The target is a protein from a Candidatus Bathyarchaeota archaeon that contains the C-terminal/archaeal domain of the cobalamin-independent methionine synthase MetE.

Target sequence: MPCLHLHSTSDGLFWNVEPLRLIESHVDDPLYRLAETKKLLEEHDKVLKASICRTDFDLLVRERLKTEKPGASEAEISERVGEAWKAIKAGRLEPSTFLEPVELLLKRLKKVIERFGPERVPFAGPECGLRAFPTYGVAIECLRRVARTCKMV

Its site combines a strand around F123 and A124, a loop running through R131, and a helix from Y136 to K151. We begin with a 71-residue minibinder.

Starting binder: VRRRRREDLELIYQLIEKIAKELGFDPDDVILVIPNSDIDELIKPWLKKNPKPSPKDVIDYMYFHFRVPKN

Computed backbone of the complex, before any changes:
Amino acid sequence: MPCLHLHSTSDGLFWNVEPLRLIESHVDDPLYRLAETKKLLEEHDKVLKASICRTDFDLLVRERLKTEKPGASEAEISERVGEAWKAIKAGRLEPSTFLEPVELLLKRLKKVIERFGPERVPFAGPECGLRAFPTYGVAIECLRRVARTCKMV
Amino acid sequence: VRRRRREDLELIYQLIEKIAKELGFDPDDVILVIPNSDIDELIKPWLKKNPKPSPKDVIDYMYFHFRVPKN
Repeated sequence: MPCLHLHSTSDGLFWNVEPLRLIESHVDDPLYRLAETKKLLEEHDKVLKASICRTDFDLLVRERLKTEKPGASEAEISERVGEAWKAIKAGRLEPSTFLEPVELLLKRLKKVIERFGPERVPFAGPECGLRAFPTYGVAIECLRRVARTCKMV
Repeated sequence: VRRRRREDLELIYQLIEKIAKELGFDPDDVILVIPNSDIDELIKPWLKKNPKPSPKDVIDYMYFHFRVPKN
């Protein structure tokens, strides 16, 4: 099935591409929140793939550290990100601990399905490719969490 | 007439099938999405650089979508 990764709902060119049936974007993109998206899907007979987990591993580490230390400067956060990467490479820190939990993925998926209906949300997956993950094992765990989430909805 | 090499695509689908089975999903419930894809730019150039791709190589290059049950 041909698929297009959209970054905006406002570009009429993308919505008028007849062979493209599956539309997707990044986690929390306005595509998944706007009422106009539902109208466009119906008018152009398209469906959504729900992006339910982030795949930018550096961002995942950074956001976790910001949550642990609210108010830390960007310089402090960047230093701690570097420390986390060193620990991961040394085997002292399990990188899958920075993956988003299934509970969050499920919340995102249910929200998209509730907004657009199950007929318009036939697929779910990571927001992007998995190249940014530090190991194959972390990438597989990301996919395993997506698969588990799809079985729970 | 230039034709798509089915053998190159067959290798990639076999790898996707293997990965789907490792995850406990029916291979028919997983689809491939190629970033910036069009039919003439399928994975041929990438396979020429890596003619025997591993599951890691596939995961790094391809997007994976999982079917959401309709009930």

Every structure here is modeled, so read each effect on binding as a prediction rather than a measurement. Each round mutates the binder and compares it with the working design, the best one so far.

Binder V68, on the second strand, touches target L109, P122, F123 and A124 and makes a backbone hydrogen bond with P122. Is V68F predicted to bind worse than the starting design? No, it is about equivalent, so we keep valine. The ring also reaches target I113, V121, C150 and V153, but the P122 bond disappears, and these changes may offset each other.

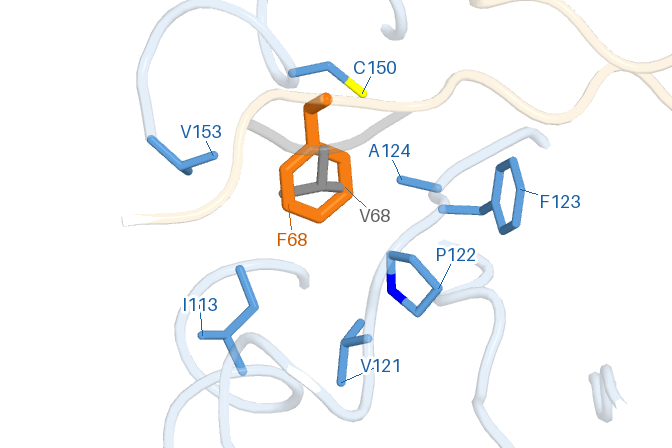
V68F beside target I113, P122, F123 and C150, with the old side chain gray, the new one orange and target residues blue. The close-ups each come from a single predicted structure, whose polar contacts are dashed; the description keeps to bonds found in a majority of the models.

Next door, binder P69 rests on target C150. Where does P69K stand in predicted binding? Ahead, and it becomes the working design. Lysine touches target K151 and forms a backbone hydrogen bond with C150. Proline has no amide hydrogen to donate, so freeing the backbone may matter more than adding charge.

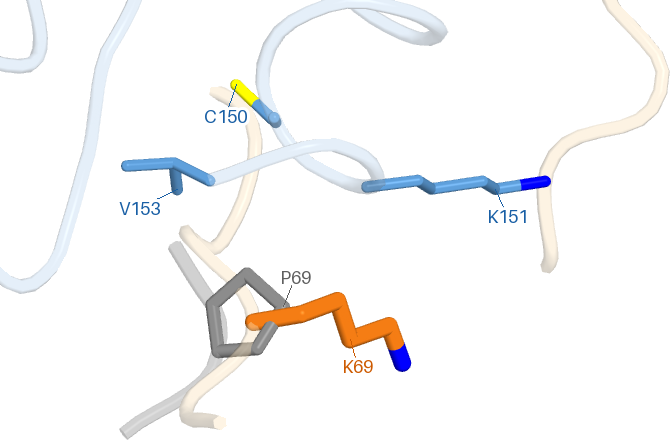
P69K with target C150, K151 and V153.

Now take L23I/D60A/V68F. Binder L23, in the first helix, lies against target I140, L143 and R144; D60, in the third, touches target R131; and V68 sits by target P122 to A124. How would this combination change the modeled interaction? It would strengthen it, and we keep all three. I23 retains the same partners, A60 gains a backbone hydrogen bond to R131, and F68 reaches target I113, C150 and V153 while holding the P122 bond. Phenylalanine alone made no clear difference earlier, and we cannot single out any one mutation here.

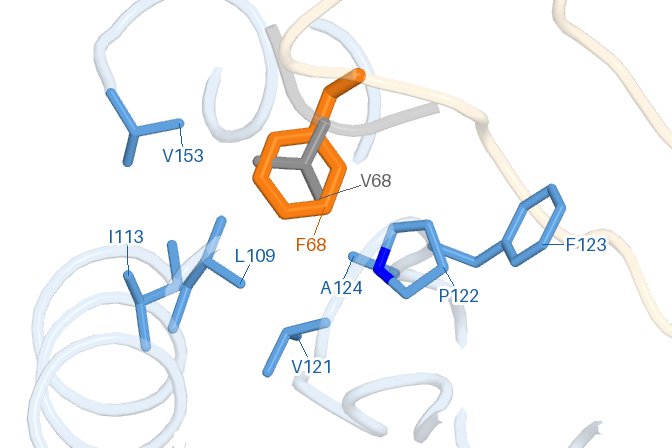
V68F among target L109, I113, P122, F123 and V153.

Binder E17, in the first helix, has no steady target contact, while R67, on the second strand, leans on target F123. Is E17R/R67L a predicted gain, loss or wash? A gain, and both carry forward. R17 still makes no lasting contact, while L67 meets target L22, K49 and F123.

The pose also shifts. Binder A60 loses its hold on target R131, while F68 picks up the contact with target L143 and the backbone bond to A124 that binder F66 had at the start. This suggests the strand has slid by two residues. Leucine may suit its nonpolar neighbors there, though the two mutations were not separated.

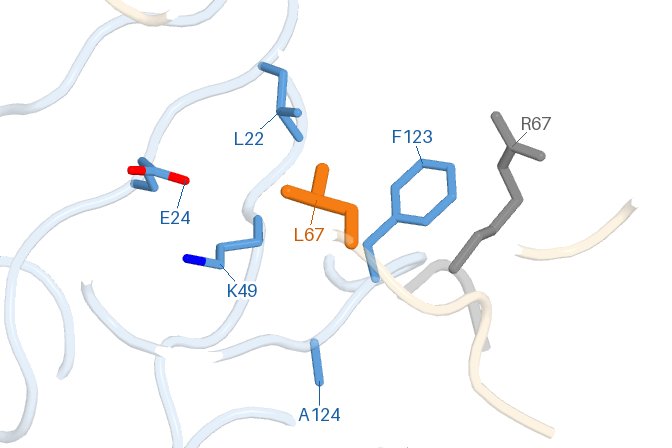
R67L near target L22, K49 and F123, with the old binder laid onto the new pose.

Consider I59E/A60I/K70E. Binder I59 contacts target L130 and Y136, and A60 only grazes target R131. K70, in the tail, lies against target I113, P118, V121, C150 and V153, with hydrogen bonds to the backbones of P118, V121 and P122. Does this variant show enhanced predicted affinity? No, it is greatly diminished, and we discard it. No reliable pose emerges. Glutamate is plausibly a poor substitute both for a nonpolar contact and for lysine's hydrogen bond donor, but we cannot apportion the blame.

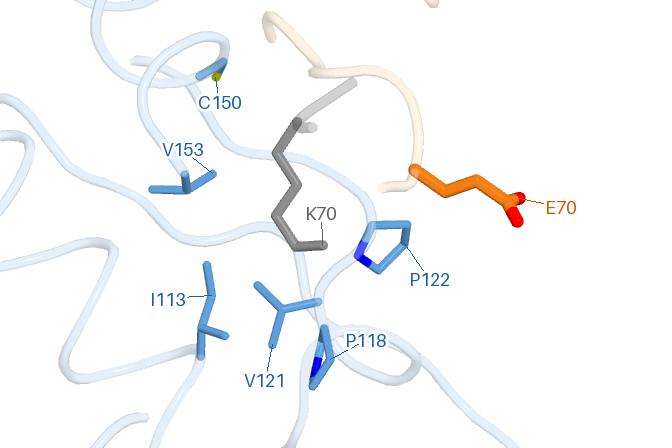
K70E near target I113, P118, V121 and P122, with the variant laid onto the earlier design's pose.

Binder I31, on the first strand, touches target F123. In which direction does I31T move predicted binding? There is no clear movement, and isoleucine stays. The pose shifts and threonine makes no steady target contact, which suggests that this touch on F123 contributes little.

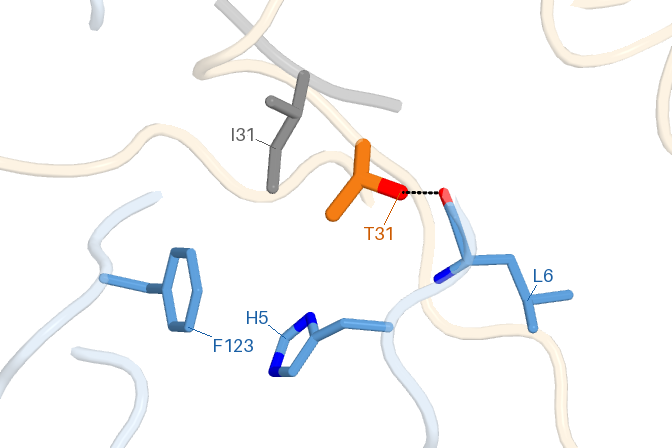
I31T with target H5, L6 and F123.

Return to binder K70, which reaches among target I113, P118 and V121. Is K70V expected to bind worse than the working design? Yes, it is worse, so lysine remains. Valine keeps the backbone bond with target P122 and touches L109, F123 and A124, but loses the bonds to P118 and V121 and the packing on I113, C150 and V153. This pocket seems to favor a long side chain whose tip can donate hydrogen bonds to backbone carbonyls.

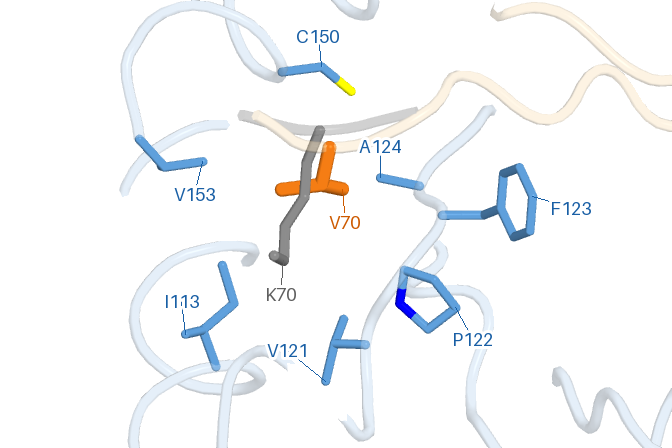
K70V beside target I113, V121, P122 and F123.

Binder P55, in the third helix, sits against target Y136, and M62, in the following loop, against target R131. Where does P55F/M62W stand in the predictions? Far behind, and we drop it. Both aromatic rings keep those partners, but binder E22 loses its packing on target Y136 and I140 and its backbone bond to R144. The extra bulk, at either position or both, may push the first helix out of place.

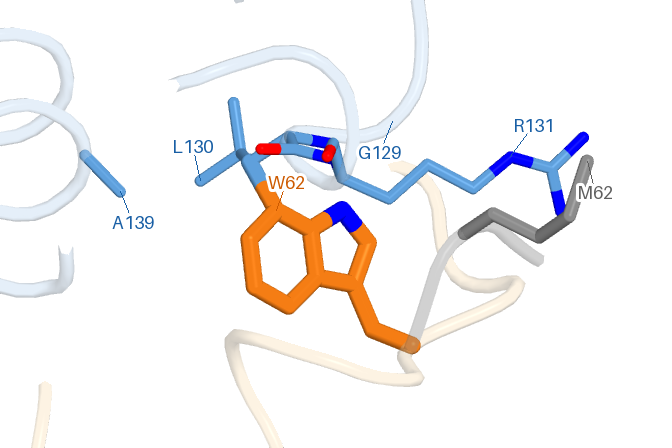
M62W near target G129, L130, R131 and A139, with the old binder laid onto the new pose.

Stay with binder M62 and its contact with target R131. How would M62P change the computed interaction? It would strengthen it, and proline enters the working design. It touches the same R131, so the contacts do not explain the gain. Perhaps its ring stiffens the loop in a shape suited to binding.

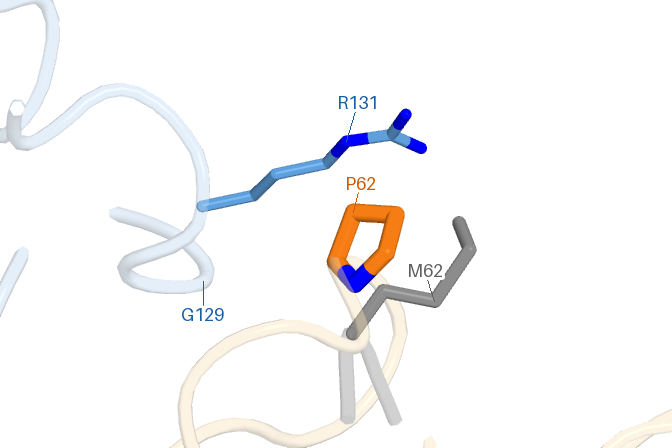
M62P with target G129 and R131.

Binder L67 now lies against target K49 and F123. Should we expect a gain, a loss or a wash from L67E? A large loss, so we keep leucine. The model no longer finds a convincing pose. You might expect glutamate to pair with K49, but nonpolar packing against F123 and the lysine's hydrocarbon stem seems more valuable.

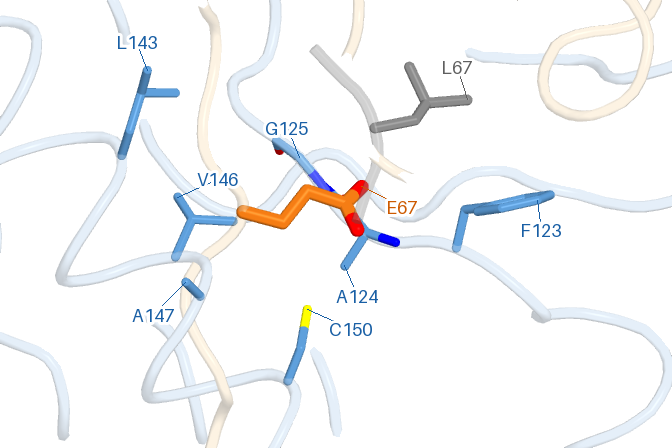
L67E with target F123, A124, L143 and C150, the variant laid onto the earlier design's pose.

Next comes E22D/K70V. Binder E22, in the first helix, hydrogen bonds to target Y136, packs against Y136 and I140, and makes a backbone bond to R144; K70 occupies the pocket by target P118 and V121. Is predicted affinity enhanced? No, it is diminished, and neither mutation stays. The shorter aspartate preserves both bonds but stops packing on Y136. Valine again gives up lysine's reach, and binder N71 loses its bond to the backbone of target K151. K70V was unfavorable alone, so the effect of E22D remains uncertain.

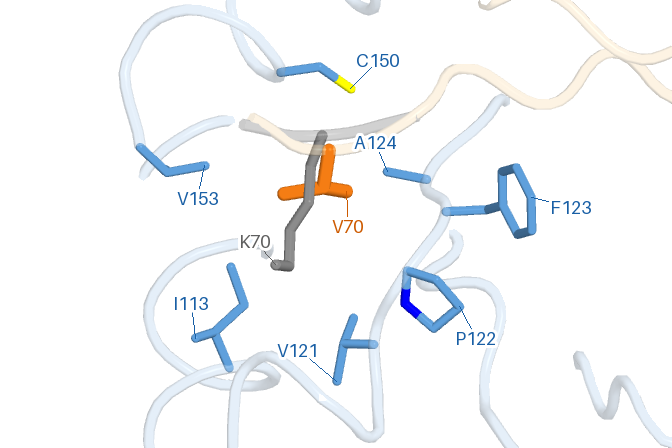
K70V with target V121, P122, F123 and A124.

In P55L/D57E/K70V, the original binder residues are a proline on target Y136, a third-helix aspartate without steady target contact, and the lysine bonded to target P118 and V121. Which way does modeled binding go? Downward, and the working design stands. L55 still meets Y136, E57 finds no regular partner, and binder I59 adds contacts with target A139, I140 and L143. That added packing apparently cannot make up for the bonds lost at binder positions 70 and 71.

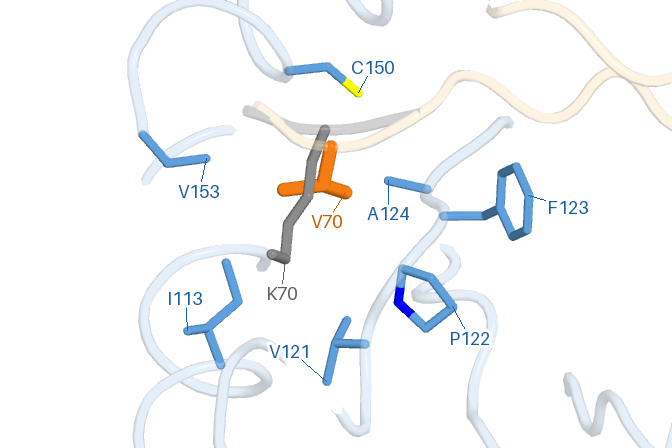
K70V near target I113, P122, F123 and C150.

Back on the first strand, binder I31 rests against target F123. Is I31E predicted to be the worse binder? No, it is roughly equivalent, and we leave isoleucine in place. Glutamate still touches F123, though binder F68 loses contact with target C150. With threonine tolerated too, position 31 appears undemanding, unlike position 67 beside the same target ring.

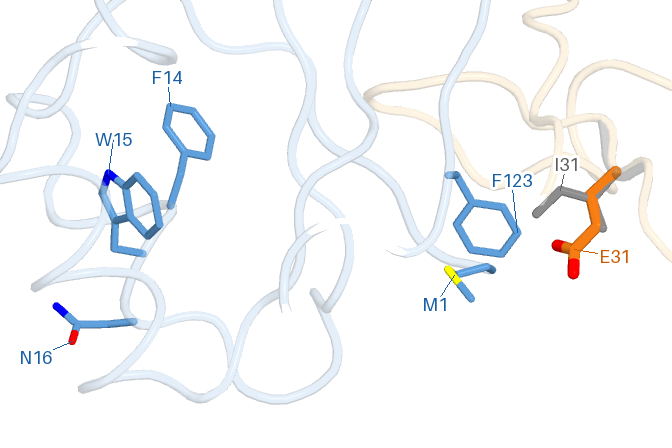
I31E with target F14, W15 and F123.

Binder F64, in the loop before the second strand, just brushes target G129, while K70 fills its pocket near target I113 and V121. Where does F64L/K70V fall in predicted binding? Behind the working design, so we set it aside. Leucine makes only glancing contact with target C128 and G129. Valine again lacks the bonds to P118 and V121, while binder K69 loses target F123 and binder N71 loses its bond to the K151 backbone. Removing K70 could account for the decline without any effect from F64L.

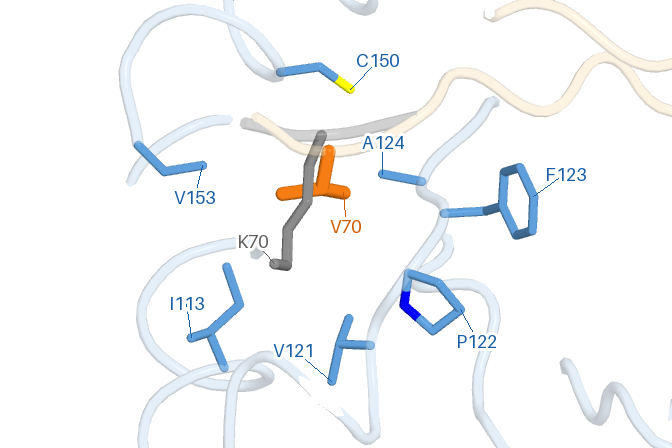
K70V among target V121, P122, F123 and V153.

Binder I39, in the second helix, has no persistent contact with the target. How would I39Q change the predicted interaction? It likely wouldn't, and we do not adopt it. Glutamine makes no steady contact either, consistent with a tolerant position outside the interface.

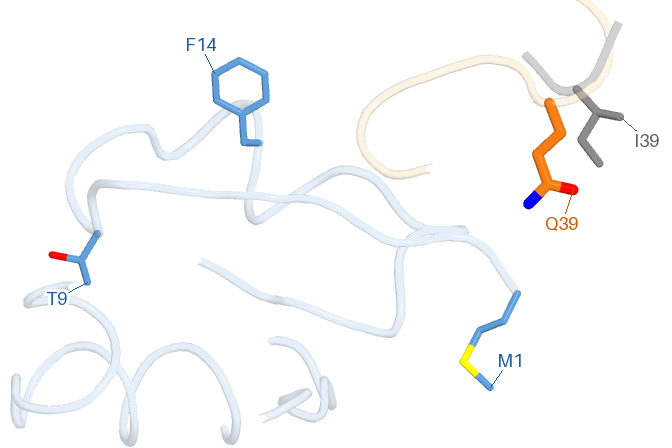
I39Q with target M1, T9 and F14.

Binder L32, on the first strand, likewise has no steady target partner. Does the model make L32K a gain, a loss or a wash? A large loss, and leucine stays. Lysine finds no target partner, binder H65 loses target C128, and binder K70 adds packing on target P122. Those small changes hardly explain the result. Leucine may support the binder's own fold, where a charge would be disruptive.

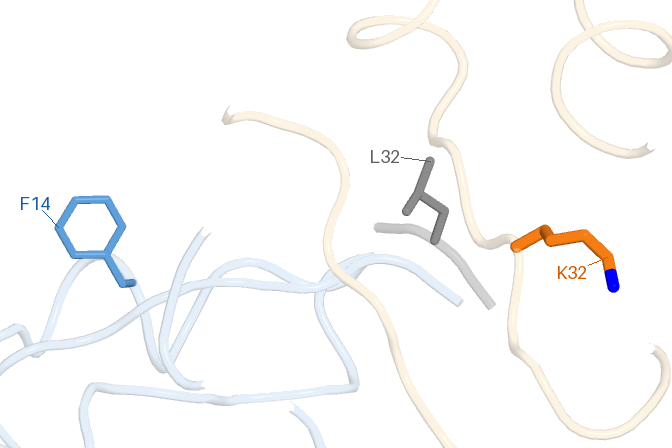
L32K with target F14.

The best design overall is therefore the one reached with M62P, carrying E17R/L23I/D60A/M62P/R67L/V68F/P69K. It is predicted to bind far better than the start, with a confidently modeled interface.

Final binder: VRRRRREDLELIYQLIRKIAKEIGFDPDDVILVIPNSDIDELIKPWLKKNPKPSPKDVIAYPYFHFLFKKN

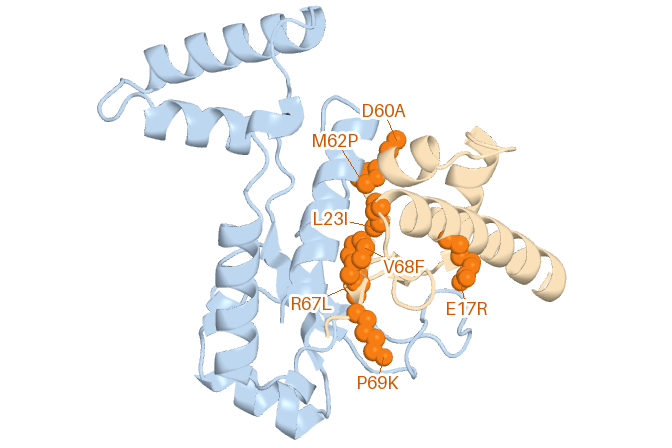
The whole final complex, with the target pale blue, the binder pale orange and side chains that differ from the start as orange spheres.

So what does this target want? The predictions favor a binder strand that pairs with the target backbone at P122 and A124 and offers nonpolar side chains: L67 against target K49 and F123, and F66 and F68 toward target L143. Beyond these, they favor lysine over proline at binder position 69, and a long hydrogen bond donor, K70, reaching the backbones of target P118 and V121.

Along the target helix, the favored design places nonpolar I23, F25 and I59 against the surface from Y136 to K151, with binder E22 bonding to Y136 and compact P62 beside target R131. Binder positions 31 and 39 tolerate the polar residues tried. The predictions argue against glutamate at 67, valine at 70, lysine at 32, the paired aromatics at 55 and 62, and the combination I59E/A60I/K70E.